Designing a minibinder against ribosomal protein L18e

The site on archaeal 50S ribosomal protein L18e poses a problem of mixed chemistry. Its helices expose aliphatic and aromatic side chains, bordered by lysines and glutamates. A binder has to cover the greasy surface while leaving those charges with water or a partner.

Target: MISTGPTNYVVRGIINSLEKEYRKSKKPFLARVIKELKRPTRKKSEVNISKINRYTPEGSNVFVFGKVLSAGTLDHKVNIVAFKYSKSAVAKLKSSKSTIKTLKDWASKPVAPSKVIILG

Starting binder, 70 residues in three helices: MSPAERAFQMIEELKRLRDERERERLKERIVEMIEQLPEDQQDIGWLALWAMMMLAEQRRREEERRRRSQ

Modelled complex:
């Protein structure tokens, strides 16, 4: 109830559609997307590379609902999508041969995420 | 209507379009509009766009599956 103006009504319609689908499928990723859309001002989650290294196996698909920061090291390849990345985080991810995508990249090619690890 | 309001309205319209070519054309216009929004609104725009495109694609795949099983 913090959003003001006509944008709130239109976003509500999108949220309603997603909630209907969530009731059918119960996919945890969809629940998280709905949560992010409902935030009036999104709290900025920050996830360091050390957390990614600790909680993800090699080759995994990782979604970060927030900004990836550069603290720590990554000793394996991941396929990551995040809202934002620091420049130094990008450099470290590239050095581990990880694939890096933004939400824009992901939205432009609507591939359903399967077996994803959600951080943030 | 503000650019942000127009973008979100167009995103919501994606669920009503049944023609894949029309959805793709609308998506391309939405992408351009989101890129013109303030940075803090762009992330929500991308997420909303992805969600609505995924719902449309899921509906299309379900329709194809049912046709093939008949």

Every structure and outcome here is computed, so even a believable effect on binding is a prediction and has not been measured. Each mutant carries an edit to the binder and is compared with the baseline, the best design up to that point.

1. Problem: Binder Leu55, in helix 3, lies against target Ser17, Leu18 and Glu21. What does L55I do? Solution: The mutant ranks about level with the baseline, which stays. Ile55 touches target Glu21 and Leu30, and the binder shifts, with helix 1 trading target Pro6 and Thr7 for Tyr9. The new contacts seem to offset those lost.

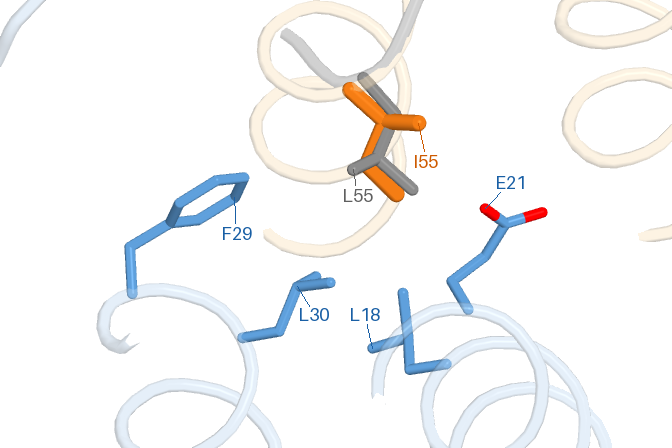
L55I near target Leu18, Glu21, Phe29 and Leu30, with the old binder overlaid on the new pose, the old side chain gray, the new one orange and target residues blue. The close-ups each come from a single predicted structure, whose polar contacts are dashed; the text goes by what most predictions agree on, which may be fewer bonds.

2. Problem: Binder Ala51, in helix 3, meets target Leu18. What happens when A51G removes its methyl group? Solution: It ranks higher and becomes the baseline. Gly51 only grazes Leu18, but binder Ala48, Trp50 and Met54 gain contact with target Ile14, Val33 and Leu30, respectively. Glycine usually costs helix stability, yet here it may let the helix settle closer.

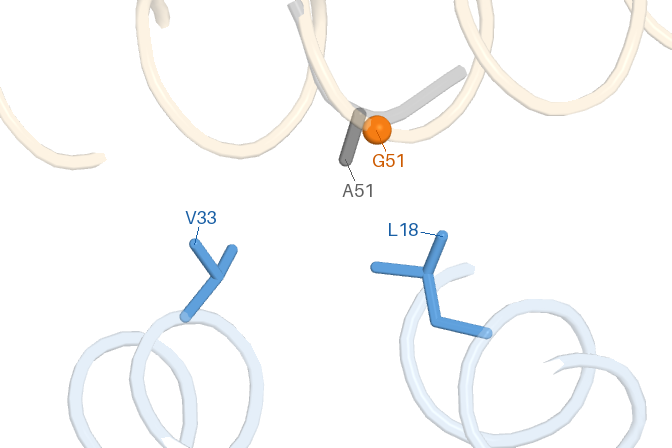
A51G with target Leu18 and Val33.

3. Problem: Binder Leu47, in helix 3, contacts target Val33 and Phe65. How does its isomer fare in L47I? Solution: The mutant ranks lower and is dropped. Ile47 touches target Glu36, Leu37 and Phe83 instead, and binder Met54 loses target Leu30. Branching next to the backbone probably suits this hydrophobic patch less well.

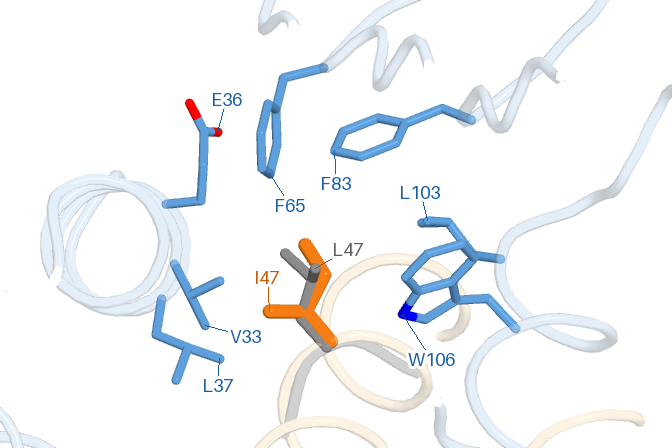
L47I among target Val33, Glu36, Leu37, Phe65 and Phe83.

4. Problem: Binder Trp50, in helix 3, sits among target Phe29, Val33, Trp106, Ala107 and Ala112. What follows from the smaller ring of W50F? Solution: The ranking hardly moves, and tryptophan stays. Phe50 keeps target Phe29, Trp106 and Ala107, gives up Val33 and Ala112, and adds Pro110. A single aromatic ring apparently covers enough of this pocket.

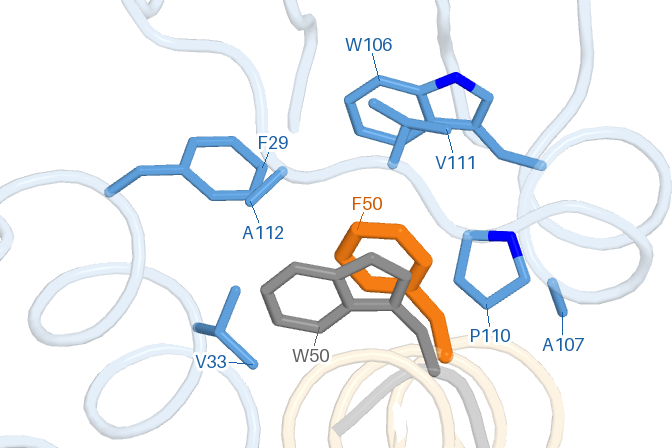
W50F among target Phe29, Val33, Trp106, Ala107 and Pro110.

5. Problem: Binder Ile11, in helix 1, rests against target Ile14. What is the effect of trimming one carbon with I11V? Solution: This mutant ranks far lower and is discarded. Val11 has no consistent partner on the target, and the pose moves. Binder Phe8 loses target Val10 and Val11, a change that new polar links to target Ser17 and Glu21 evidently cannot offset. Isoleucine's reach may hold helix 1 in register.

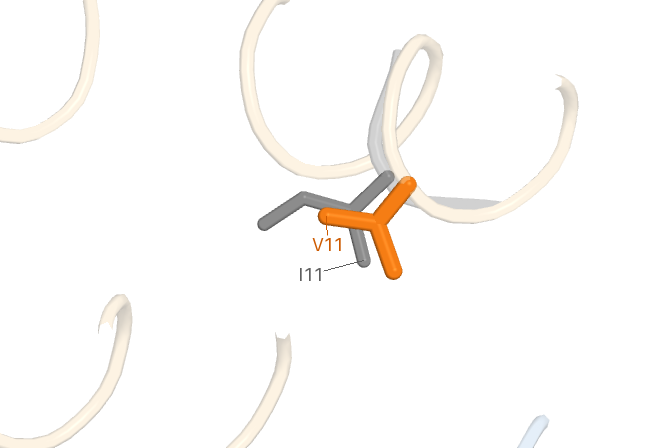
I11V, with the old binder overlaid on the new pose and no target residue near enough to draw.

6. Problem: Binder Ile11 still faces target Ile14. How does the aromatic edit I11Y compare? Solution: It falls far below the baseline, so isoleucine remains. Tyr11 reaches target Val10 as well as Ile14, but binder Phe8 loses target Val11, and binder Glu39 loses its salt bridge to target Lys84. With both a smaller and a larger residue ranking lower, the position seems to need a close fit.

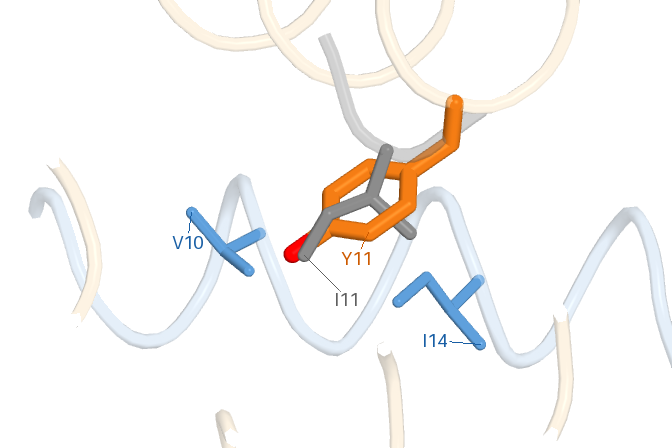
I11Y with target Val10 and Ile14.

7. Problem: Binder Asp43, in helix 3, forms a salt bridge with target Lys44 and touches Phe83. What comes of lengthening it with D43E? Solution: The mutant ranks far higher, and the baseline is now A51G+D43E. Glu43 gives up that salt bridge and lies against target Phe83 and Leu103. Its extra methylene plausibly adds nonpolar contact, and glutamate also favors a helix more than aspartate does.

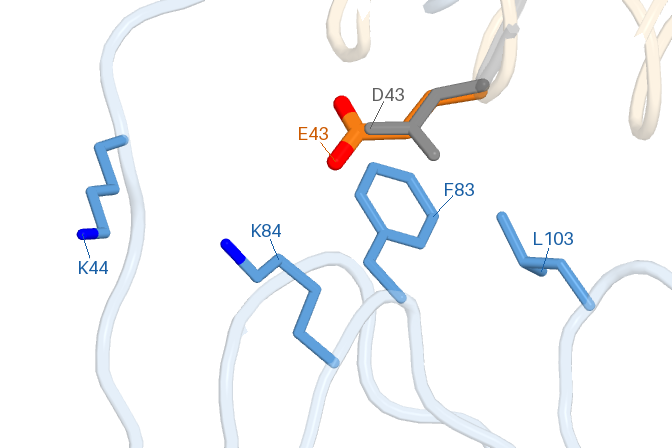
D43E with target Lys44, Phe83, Lys84 and Leu103.

8. Problem: Binder Ile44, in helix 3, brushes target Leu37. What does a charge do here, in I44E? Solution: The ranking drops a long way, and the edit is set aside. Glu44 touches target Ile2, while binder Leu55 loses target Leu18. A carboxylate is probably costly beside nonpolar residues and the like charge of target Glu36.

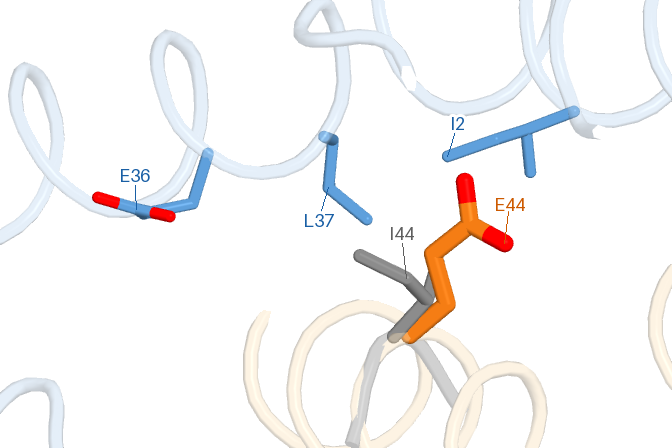
I44E with target Ile2, Glu36 and Leu37.

9. Problem: Binder Leu49, in helix 3, makes only light contact with target Ala107. How does L49I turn out? Solution: It ranks far lower and is not kept. The mutant cannot be placed on the target with confidence, so contacts offer no explanation. One possibility is that isoleucine disturbs the packing of the binder's own helices.

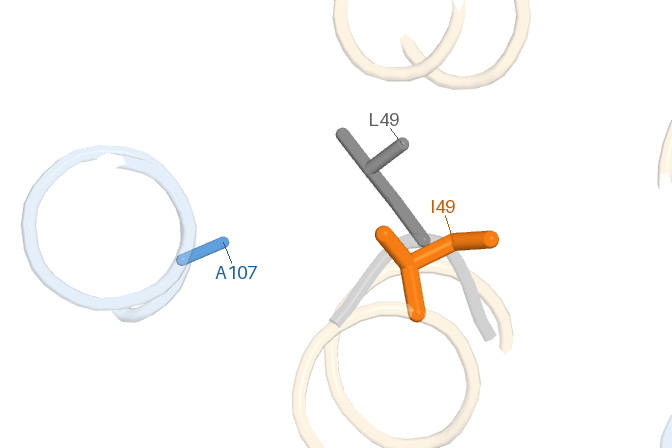
L49I with target Ala107.

10. Problem: Binder Lys15, in helix 1, hydrogen-bonds to target Ser17. What changes with K15R, which keeps the charge? Solution: The rank is essentially unchanged, and the baseline holds. Arg15 only skims Ser17, while binder Met52 gains target Leu18 and binder Gln58 gains target Glu21. These gains may balance the lost hydrogen bond.

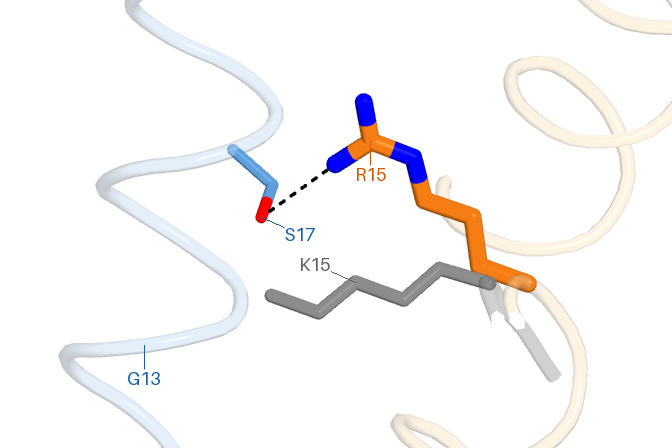
K15R with target Gly13 and Ser17.

11. Problem: Binder Val31, in helix 2, just reaches target Lys104. What does V31H bring? Solution: A lower rank results, so valine stays. His31 makes only glancing contact with target Lys104 and Ser108, which explains little. A polar ring may sit less comfortably than an aliphatic group against the rest of the binder.

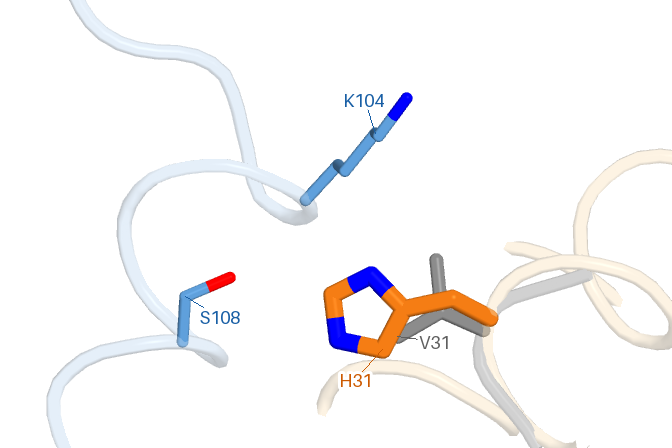
V31H with target Lys104 and Ser108.

12. Problem: Binder Glu12, in helix 1, lies over target Gly13 and Ile14. How does the shorter, neutral residue of E12N perform? Solution: Mutant and baseline rank about equally, and the edit is not adopted. Asn12 retains Ile14 but leaves Gly13, and binder Met52 picks up target Ser17. The negative charge appears dispensable.

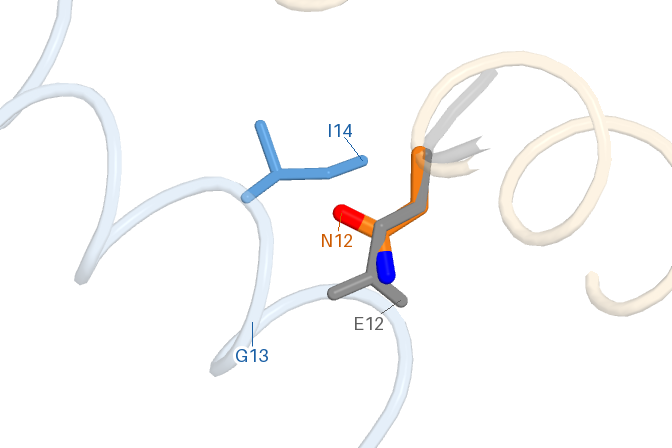
E12N with target Gly13 and Ile14.

13. Problem: With Glu43 in place, binder Leu47 contacts target Val33, Glu36 and Trp106. What does L47I do in this setting? Solution: Here it ranks far lower, and leucine is retained. Ile47 meets target Glu36, Leu37, Phe65 and Phe83, and the binder changes position. Binder Glu43 loses target Leu103, and binder Trp50 loses target Ala107. The larger penalty may reflect the undoing of the contact that D43E brought.

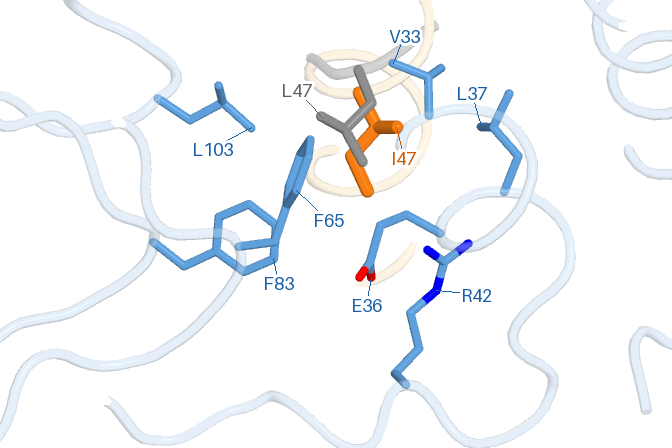
L47I among target Val33, Glu36, Leu37, Phe65, Phe83 and Leu103.

14. Problem: Binder Leu55 spans target Ser17, Leu18 and Glu21. What is the result of L55T, which is smaller and more polar? Solution: The mutant ranks lower and goes no further. Thr55 keeps just a faint contact with Leu18. Since isoleucine is tolerated here, lost size and nonpolar surface are likelier causes than branching.

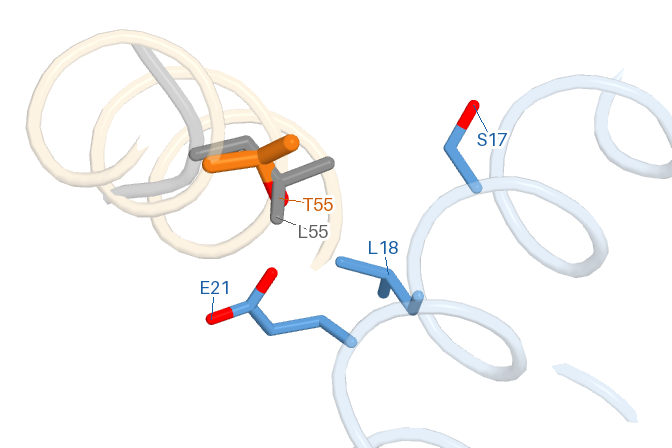
L55T with target Ser17, Leu18 and Glu21.

15. Problem: Binder Lys15 donates a hydrogen bond to target Ser17. What happens when K15Q replaces the amine with an amide? Solution: The ranking rises, making A51G+D43E+K15Q the baseline. Gln15 keeps the hydrogen bond, and binder Met52 gains target Leu18. Arginine brings that Met52 contact too, without improvement, so the benefit may come from keeping the bond while shedding positive charge.

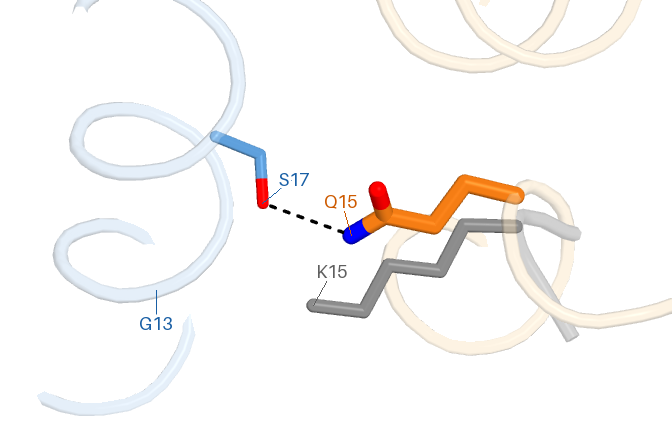
K15Q with target Gly13 and Ser17.

16. Problem: Binder Phe8, in helix 1, covers target Ile2, Val10 and Val11. How does the aliphatic edit F8L fare? Solution: It ranks much lower, and phenylalanine stays. Leu8 touches target Val10 and Ile14. Binder Ile11 and Glu12 both lose target Ile14, and the bond from binder Gln15 to target Ser17 disappears. The broad ring probably positions the whole helix.

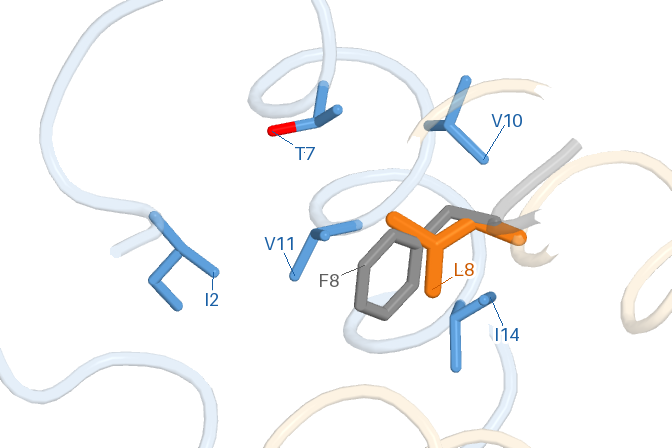
F8L with target Ile2, Val10, Val11 and Ile14.

17. Problem: Binder Gln58, in helix 3, is in slight contact with target Glu21. What does the nonpolar edit Q58I do? Solution: There is no clear change in rank, so the baseline stands. Ile58 lies more fully against Glu21, but binder Met54 loses that same partner. One contact seems simply to replace another.

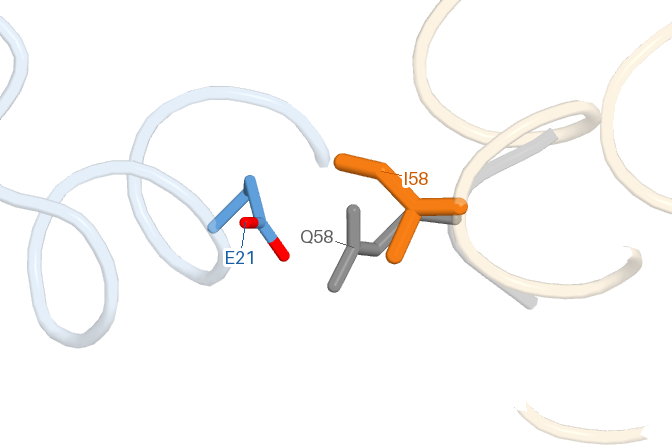
Q58I with target Glu21.

18. Problem: Binder Val31 grazes target Lys104 and Ser108. What comes of adding a carbon with V31I? Solution: The two designs rank about the same, and valine is kept. Ile31 touches the same residues just as lightly. Together with the histidine result, this suggests that an aliphatic residue suits the position while adding little to the interface.

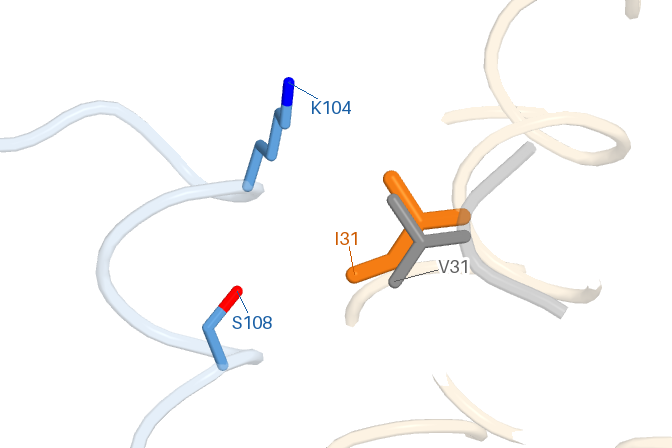
V31I with target Lys104 and Ser108.

19. Problem: Binder Trp50 now contacts target Phe29, Leu30, Val33, Trp106, Ala107 and Pro110. What follows when W50A leaves only a methyl group? Solution: The mutant ranks far lower and is rejected. Ala50 holds only Trp106 and Ala107, while binder Glu43 loses target Leu103 and binder Trp46 loses target Ala107. Phenylalanine is tolerated here, so the likely cause is an underfilled pocket.

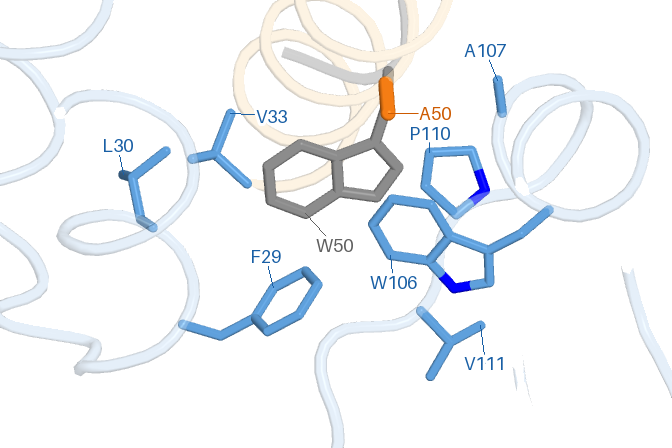
W50A among target Phe29, Leu30, Val33, Trp106, Ala107 and Pro110.

The best design is A51G+D43E+K15Q, which ranks far higher than the start and has a confidently predicted interface.

Final binder: MSPAERAFQMIEELQRLRDERERERLKERIVEMIEQLPEDQQEIGWLALWGMMMLAEQRRREEERRRRSQ

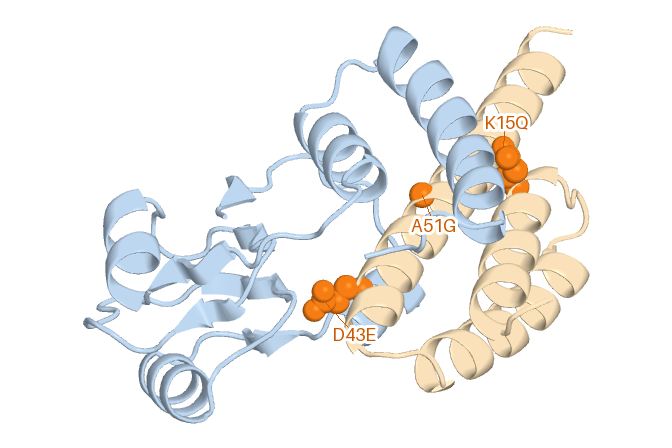
The final complex, with the target pale blue, the binder pale orange and side chains that differ from the start as orange spheres.

For this target, the predictions favor a closely fitted hydrophobic face on binder helices 1 and 3. In helix 1, that means Phe8 over target Ile2, Val10 and Val11, and Ile11 against target Ile14. In helix 3, it means Leu47 by target Val33, an aromatic residue at binder position 50 between target Phe29 and Trp106, and leucine or isoleucine at position 55. Glycine at binder position 51 appears to let these surfaces approach.

Around that core, the predictions favor binder Glu43 along target Phe83 and Leu103, and a neutral Gln15 hydrogen-bonded to target Ser17. The final model also has binder Trp46 against target Leu103, Lys104 and Ala107, and salt bridges from binder Glu35 and Glu39 to target Lys104 and Lys84, though no mutant edits these positions. Binder positions 12 and 58 accept the substitutions tried.

The predictions argue against shrinking binder residues 8, 11 or 55, or cutting residue 50 back to alanine. They also disfavor tyrosine at 11, histidine at 31, glutamate at 44, and isoleucine in place of Leu47 or Leu49, even though that swap leaves the size unchanged.